Scientist: A loop tryptophan stands out at this site on the target, a DUF1540 domain-containing protein. The binder is an antibody Fv.

Target: MAKLNCSVKNCTNNYDSYCCINEIKVVGAQASASEATCCENFQESEDAFTNNIQTPNINLSINCEATNCNHNSNCTCEADYVDINGAWAYECGETKCSSFSCK

Starting design: VH: QVQLVQSGAEVKKPGSSVKVSCKASGGSFSRILNNWVRQAPGQGLEWMGGINPSRDRINYAQKFQGRVTITADKSTSTAYMELSSLRSEDTAVYYCARLEPDPDPNGDLKSVWGQGTTVTVSS VL: QSVLTQPPSASGTPGQRVTISCSGSSSIMGRGYINWYQQLPGTAPKLLIYDDKYRPSGVPDRFSGSKSGTSASLAISGLQSEDEADYYCAALFIRNVYEVFGGGIKLTVL

Co-folded model of the target and the binder:
């Protein structure tokens, strides 16, 4: 379980920089830098401001394909704190894991 | 260092239209938001609408829906706002403003405002 | 009536710390990027704080932003006479091409 800060407020799962799903996957198996990673679970938010109540998660499970990352252990992120960026993202490839640390 | 230069002041009669231009010197139309915000004398800022030209997305404040048209011309780096059926309450300074993220994740959000265009609506 | 609520005025003396507030609904405050703008008399607004707490290059570090629950705050430490201005909070929704402004607050430096 990791503490997540996600600046991707274009994502339907974002509330106050938390993620409202309890498990995400970071892709980028060949990544050697943060820019080659992304959050697979990104979904562009709907137009209207919905009144759906979402429960933000302080901690969540992070699966990760980026095996070149120091925090990756058996495709699981072992960092205590993870930062996902991409404030202007319209698709998952425009997000990134800013906590990526190349071996 | 993007600069936004707006067209000059206008005096208009009620019922007519005004079209304000906003030309960018430098910068890119990629991943930007071009807003139109007005300010009546002694009043606060009022968002009218905005455009993301690279994504062909436009939105208008409900108050102005049906009276405002916002467009952008990428070849001239110029945004336009046209307000129709003018009333005396439309007397204000009209600003264009641009928000542009830095491609570097550690970079700053760039915010640039035009000098404002005074539109006076009087009979 | 503004979607974001700000008090109409505030005041302070040089050297003091002043905090100005902005509140809104949970959907606005939790889903929007909260920006702060300074407007000096007779000039266009200037971005002071973006995404709740980040300061653009060129903005003095005596300006800081924060958010807790449905309330956002702009703090000005070491208040100076040139800080006398109108201050607006705004909520930015990039995907929706939408930015809503608070009613603004006039800060007077005595």
């Amino acid at each position: 379980m990791a503490k997540l800060n996600c600046s991707v407020k274009n994502c339907t799962n974002n509330y106050d920089s938390y993620c409202c799903i309890n498990e995400i996957k970071v892709v980028g198996a060949q990544a050697s830098a943060s820019e080659a990673t992304c959050c697979e679970n990104f979904q562009e938010s709907e137009d209207a401001f919905t009144n759906n109540i979402q429960t933000p998660n302080i901690n969540l499970s992070i699966n990760c394909e980026a095996t070149n990352c120091n925090h990756n252990s058996n495709c699981t992120c072992e960092a205590d704190y993870v930062d996902i960026n991409g404030a202007w993202a319209y698709e998952c490839g425009e997000t990134k894991c800013s906590s990526f640390s190349c071996k | 260092q993007v600069q936004l230069v707006q067209s000059g002041a206008e005096v208009k009669k009620p019922g007519s239209s005004v079209k304000v231009s906003c030309k960018a010197s430098g910068g890119s139309f990629s991943r930007i938001l071009n807003n139109w915000v007005r300010q009546a004398p002694g009043q606060g800022l009022e968002w009218m609408g905005g455009i993301n030209p690279s994504r062909d997305r436009i939105n208008y404040a409900q108050k102005f829906q049906g009276r405002v048209t916002i467009t952008a011309d990428k070849s001239t780096s110029t945004a336009y706002m046209e307000l129709s059926s003018l009333r005396s309450e439309d007397t204000a300074v009209y600003y264009c403003a641009r928000l542009e993220p830095d491609p570097d994740p550690n970079g700053d959000l760039k915010s640039v405002w035009g000098q404002g265009t005074t539109v006076t609506v009087s009979s | 009536q503004s979607v974001l609520t700000q008090p109409p005025s505030a005041s302070g003396t040089p050297g003091q710390r002043v905090t100005i507030s902005c509140s809104g609904s949970s959907s606005i405050m939790g889903r929007g990027y909260i920006n702060w703008y300074q407007q000096l008399p007779g000039t266009a607004p200037k971005l002071l704080i973006y995404d709740d707490k980040y300061r653009p290059s060129g903005v003095p570090d005596r300006f800081s932003g924060s958010k807790s629950g449905t309330s956002a705050s702009l703090a000005i430490s070491g208040l100076q006479s040139e800080d006398e201005a109108d201050y607006y909070c705004a909520a930015l929704f990039i995907r929706n091409v939408y930015e809503v402004f608070g009613g603004g607050i006039k800060l007077t430096v005595l």

Colleague: That is Trp88. Target residues go unprefixed, H: and L: mark the antibody's heavy and light chains, and numbering is sequential along each. The complexes are modelled and every outcome is predicted, not measured.

Scientist: Is L:Gly30Ile neutral for binding?

Colleague: No, it's predicted to be detrimental. This CDR-L1 glycine shares a backbone hydrogen bond with Asp16. Isoleucine instead rests against Tyr15 and Asp16, while the L:Ser26 bond to Tyr15 and the L:Lys67 salt bridge to Asp16 disappear. The loop may need glycine's flexibility.

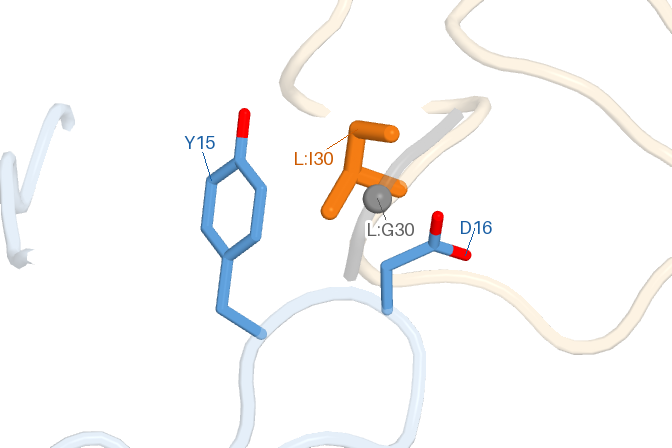
L:Gly30Ile beside Tyr15 and Asp16, with the old side chain gray, the new orange and target residues blue. These views use one predicted model apiece and draw its polar contacts as dashes; the text counts only contacts that most of the models share.

Scientist: Does H:Arg31Tyr damage binding?

Colleague: It does; predicted binding suffers. The CDR-H1 arginine forms a salt bridge with Glu94, which uncharged tyrosine cannot replace, and the ring only grazes Trp88. The starting design remains the incumbent.

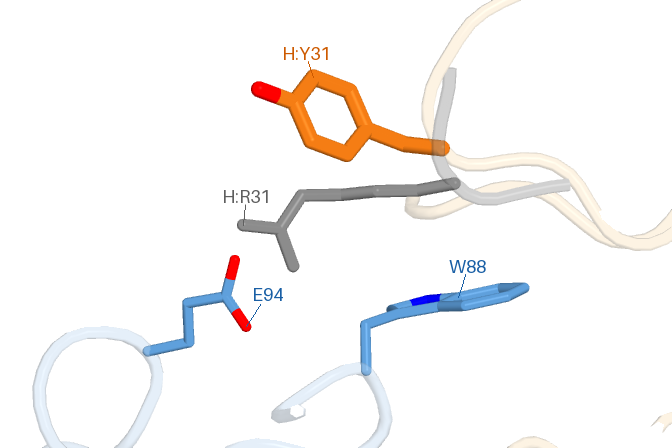
H:Arg31Tyr with Trp88 and Glu94.

Scientist: Is the L:Ile94Leu + L:Asn96Asp mutant predicted to be the better binder?

Colleague: Yes, predicted better, and it becomes the incumbent. In CDR-L3, isoleucine touches Trp88, whereas leucine also reaches Asn10 and Tyr90. Asparagine merely brushes Glu46 and Asp47; aspartate settles against Asp47 and Ala48 and hydrogen-bonds to the Ala48 backbone. The closer fit seems to outweigh repulsion from Asp47, though neither substitution can be credited alone.

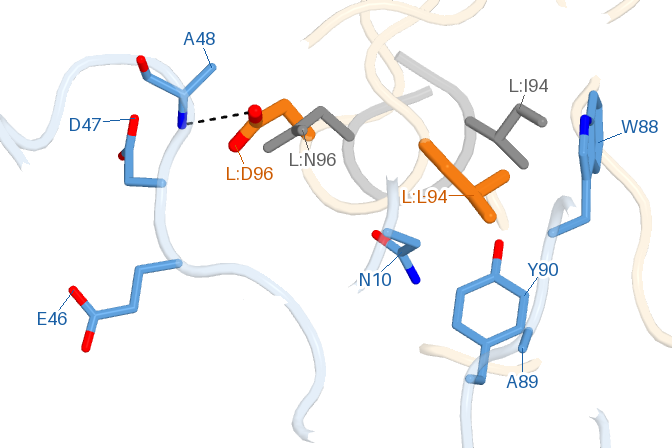
L:Ile94Leu + L:Asn96Asp among Asn10, Asp47, Ala48, Trp88 and Tyr90.

Scientist: Is L:Leu94Tyr worth synthesizing for tighter binding?

Colleague: No, it's expected to bind far worse. Tyrosine keeps contact with Trp88 and Tyr90, even hydrogen-bonding to the latter, but gives up Asn10. Neighbouring L:Arg95 loses its backbone bond to Asn10, and H:Arg57 its salt bridge to Glu44. The ring may be too bulky here.

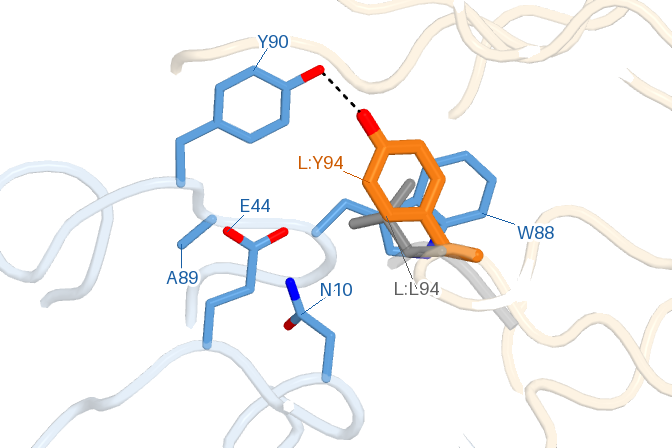
L:Leu94Tyr with Asn10, Glu44, Trp88 and Tyr90.

Scientist: Is L:Tyr98Leu a neutral change?

Colleague: No, it's computed to be beneficial, and is carried forward. In the incumbent, this CDR-L3 tyrosine has no lasting contact, while leucine lies against Phe49. L:Arg31 also gains bonds to the Glu46 and Asp47 backbone, and L:Asp51 a salt bridge to Lys9. A smaller hydrophobic side chain may let the light chain seat better.

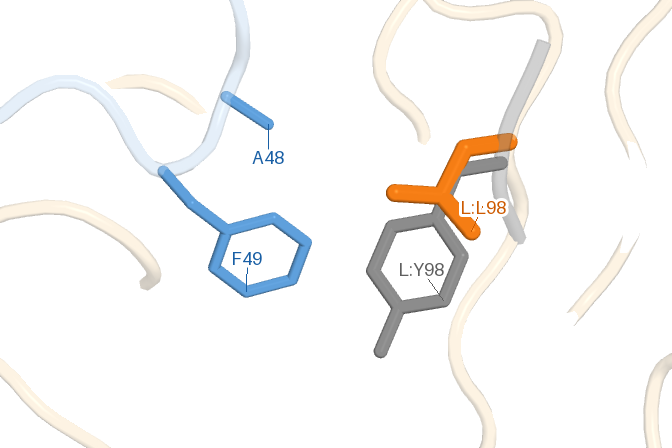
L:Tyr98Leu beside Ala48 and Phe49.

Scientist: Assess whether H:Leu99Pro + L:Arg31Tyr damages binding.

Colleague: It does; modelled binding suffers greatly. In CDR-H3, proline retains little of leucine's contact with Trp88. In CDR-L1, arginine's hydrogen bonds to the backbone of Glu46, Asp47 and Thr50 give way to tyrosine touching Tyr15 and Thr50 and bonding to Gln54. Either loss could be responsible.

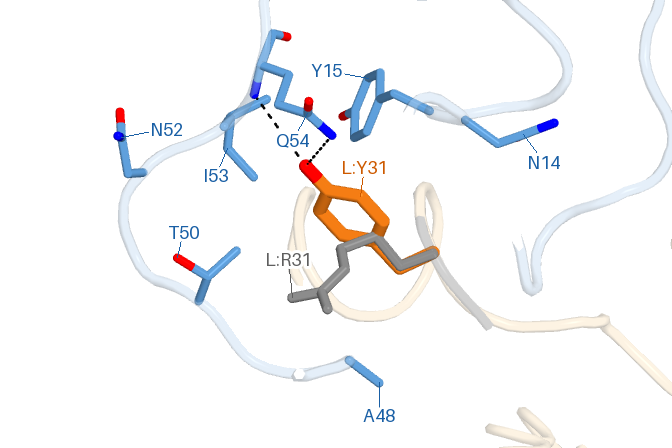
L:Arg31Tyr with Tyr15, Thr50 and Gln54.

Scientist: Is H:Arg55Ile + L:Arg31Gln predicted to beat the incumbent?

Colleague: No, predicted far worse. Isoleucine in CDR-H2 preserves arginine's packing against Tyr90 but not its salt bridge to Glu91. Glutamine, shorter and uncharged, drops the L:Arg31 backbone bonds and only skims the target. Removing positive charges near acidic loops is plausibly costly, but the effects can't be separated.

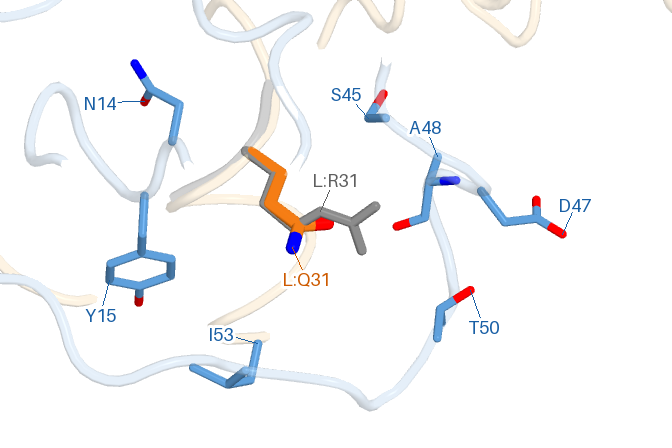
L:Arg31Gln with Asn14, Tyr15, Asp47, Ala48 and Thr50.

Scientist: Is L:Gly30Lys + L:Gly32Asp worth making if I want tighter binding?

Colleague: No, it's predicted to bind far worse. These CDR-L1 glycines make backbone hydrogen bonds to Asp16 and Lys9 respectively. The mutant can't be placed reliably on the target, so its contacts are unknown. Added side chains may distort the loop.

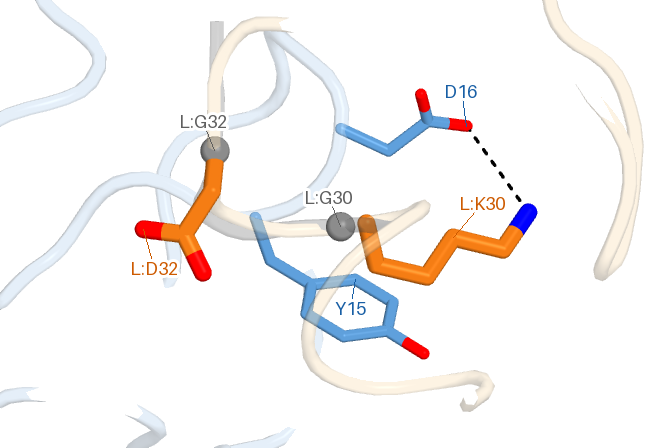
L:Gly30Lys + L:Gly32Asp with Tyr15 and Asp16.

Scientist: Is L:Arg31Ser + L:Asp52Ala neutral as far as binding goes?

Colleague: No, it's predicted to be highly detrimental. Serine makes only glancing contacts in place of arginine's bonds to the target backbone, and alanine in CDR-L2 removes a salt bridge to Lys9. L:Gly32 loses its bond to Lys9 too. Both substitutions strip polar anchors, so either may matter.

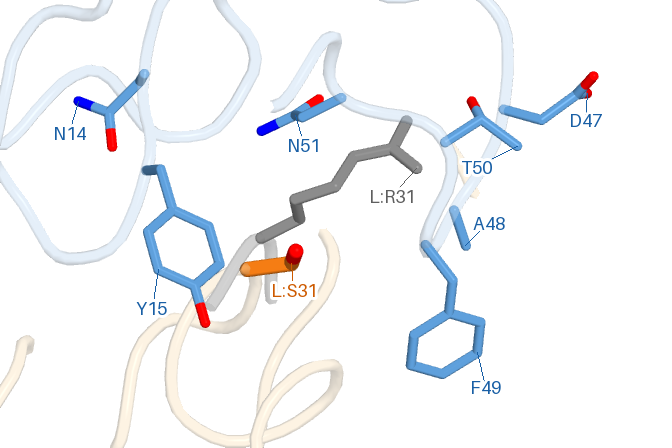
L:Arg31Ser with Asp47, Phe49, Thr50 and Asn51.

Scientist: Does H:Leu109Val harm binding?

Colleague: It does; computed binding suffers. Both side chains meet Trp88 from CDR-H3, but with valine, H:Leu33 leaves Trp88, L:Arg31 loses Glu46 and L:Asp51 loses Lys9. The shorter side chain may shift how the antibody sits.

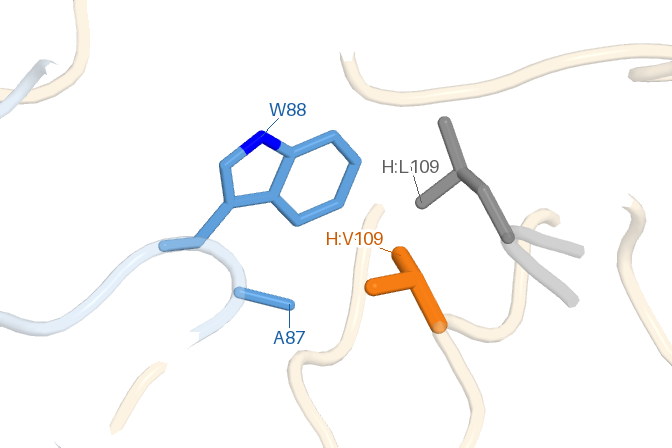
H:Leu109Val beside Ala87 and Trp88.

Scientist: Is H:Pro105Asp + L:Phe93Ile predicted to bind better?

Colleague: No, predicted much worse. The CDR-H3 proline leans on Lys96, whereas aspartate finds no stable partner despite its complementary charge. Isoleucine in CDR-L3 keeps phenylalanine's contact with Ala48, yet L:Arg31 loses its bonds to the target backbone. That indirect loss may contribute, and either substitution could cause it.

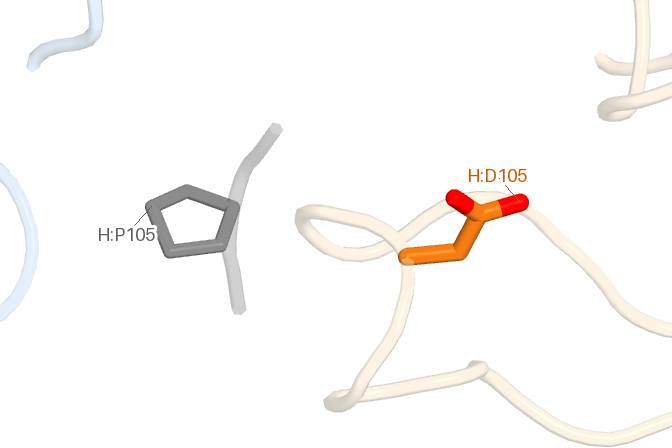
H:Pro105Asp, with the old binder laid onto the new pose and no target residue close enough to draw.

Scientist: Would H:Asp104Glu be worth synthesizing for tighter binding?

Colleague: Yes, likely: it's predicted to bind better and becomes the incumbent. Neither acid holds a target contact, so the benefit looks indirect. Nearby in CDR-H3, H:Asn106 gains hydrogen bonds to Ser7 and the Gly86 backbone, and touches Asn85. That rearrangement apparently outweighs H:Leu33, H:Leu99 and L:Leu92 parting from Trp88.

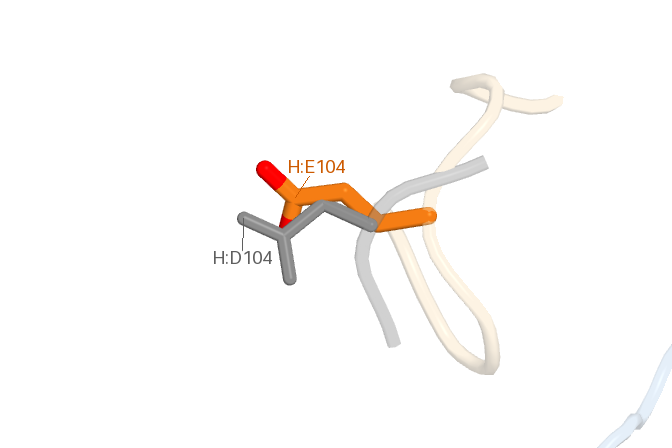
H:Asp104Glu, with no target residue near enough to show.

Scientist: Is H:Asn52Val a neutral substitution?

Colleague: No, it's modelled as detrimental. This CDR-H2 asparagine hydrogen-bonds to Tyr90; valine's side chain cannot, and hardly reaches it. The new H:Asn106 contacts vanish too, and salt bridges gained at Glu91 and Glu94 don't appear to compensate.

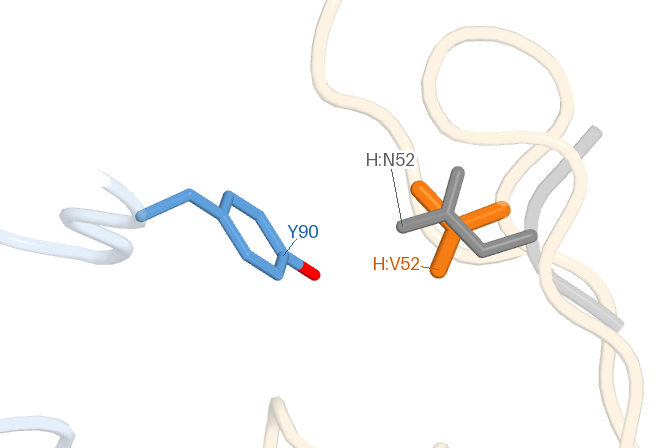
H:Asn52Val beside Tyr90.

Scientist: Assess whether L:Leu94His damages binding.

Colleague: It does; predicted binding falls sharply. Histidine retains leucine's contacts with Asn10 and Trp88 but misses Tyr90, and H:Asn106 lets go of Ser7, Asn85 and Gly86. Together with tyrosine and isoleucine, this suggests that leucine's particular shape is what spans this patch.

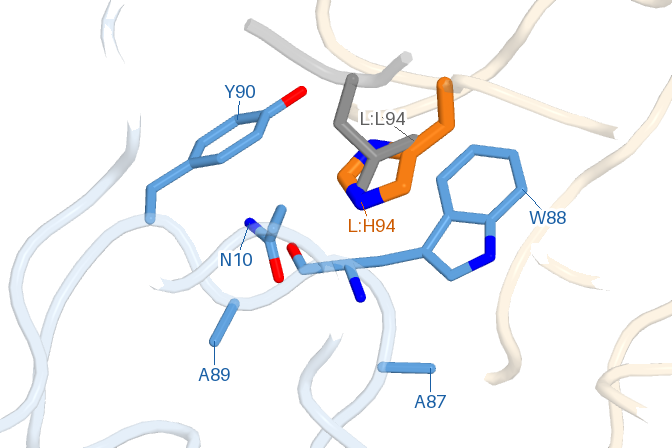
L:Leu94His with Asn10, Trp88 and Tyr90.

Scientist: Is the H:Asn106Arg mutant predicted to be the better binder?

Colleague: No, predicted far worse. Asparagine touches Asn85 and hydrogen-bonds to Ser7 and the backbone of Gly86 and Ala87. Arginine trades all that for a salt bridge to Asp83, probably because it is too long for the close polar network.

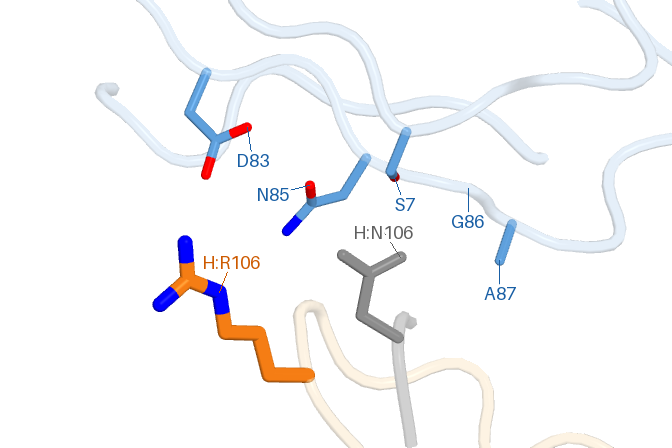
H:Asn106Arg with Ser7, Asp83, Asn85, Gly86 and Ala87.

Scientist: Which design comes out best overall?

Colleague: The one carrying H:Asp104Glu + L:Ile94Leu + L:Asn96Asp + L:Tyr98Leu. It's predicted to bind far better than the start, with a confidently modelled interface.

Final design: VH: QVQLVQSGAEVKKPGSSVKVSCKASGGSFSRILNNWVRQAPGQGLEWMGGINPSRDRINYAQKFQGRVTITADKSTSTAYMELSSLRSEDTAVYYCARLEPDPEPNGDLKSVWGQGTTVTVSS VL: QSVLTQPPSASGTPGQRVTISCSGSSSIMGRGYINWYQQLPGTAPKLLIYDDKYRPSGVPDRFSGSKSGTSASLAISGLQSEDEADYYCAALFLRDVLEVFGGGIKLTVL

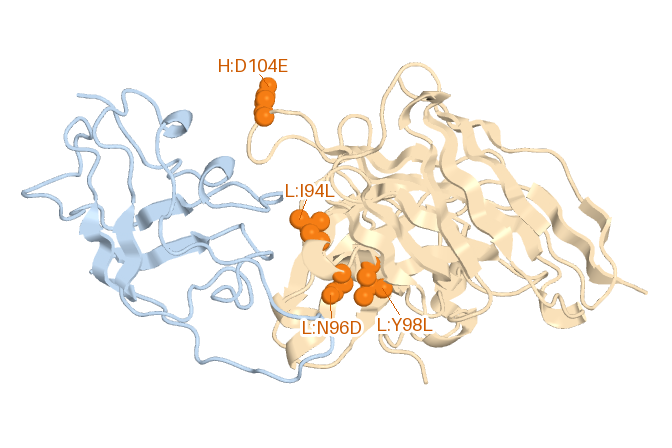
The final complex, with the target pale blue, the binder pale orange and side chains that differ from the start as orange spheres.

Scientist: So what does this target want from a binder?

Colleague: The predictions favor well-fitted hydrophobic side chains against its aromatic residues: L:Leu94 across Trp88 and Tyr90, H:Leu109 on Trp88, and L:Leu98 on Phe49. Around these they favor hydrogen bonding, with short amides at H:Asn52 for Tyr90 and H:Asn106 for Ser7 and the Gly86 loop, the latter apparently helped by H:Glu104.

With less certainty, since the evidence comes from paired substitutions, they favor L:Arg31 and L:Asp96 along the backbone from Glu46 to Thr50, and L:Asp52 facing Lys9. They also favor keeping H:Arg31 and the CDR-L1 glycines, especially L:Gly30. They disfavor rings in place of L:Leu94, shortening H:Leu109, and trading a network of hydrogen bonds for an isolated salt bridge.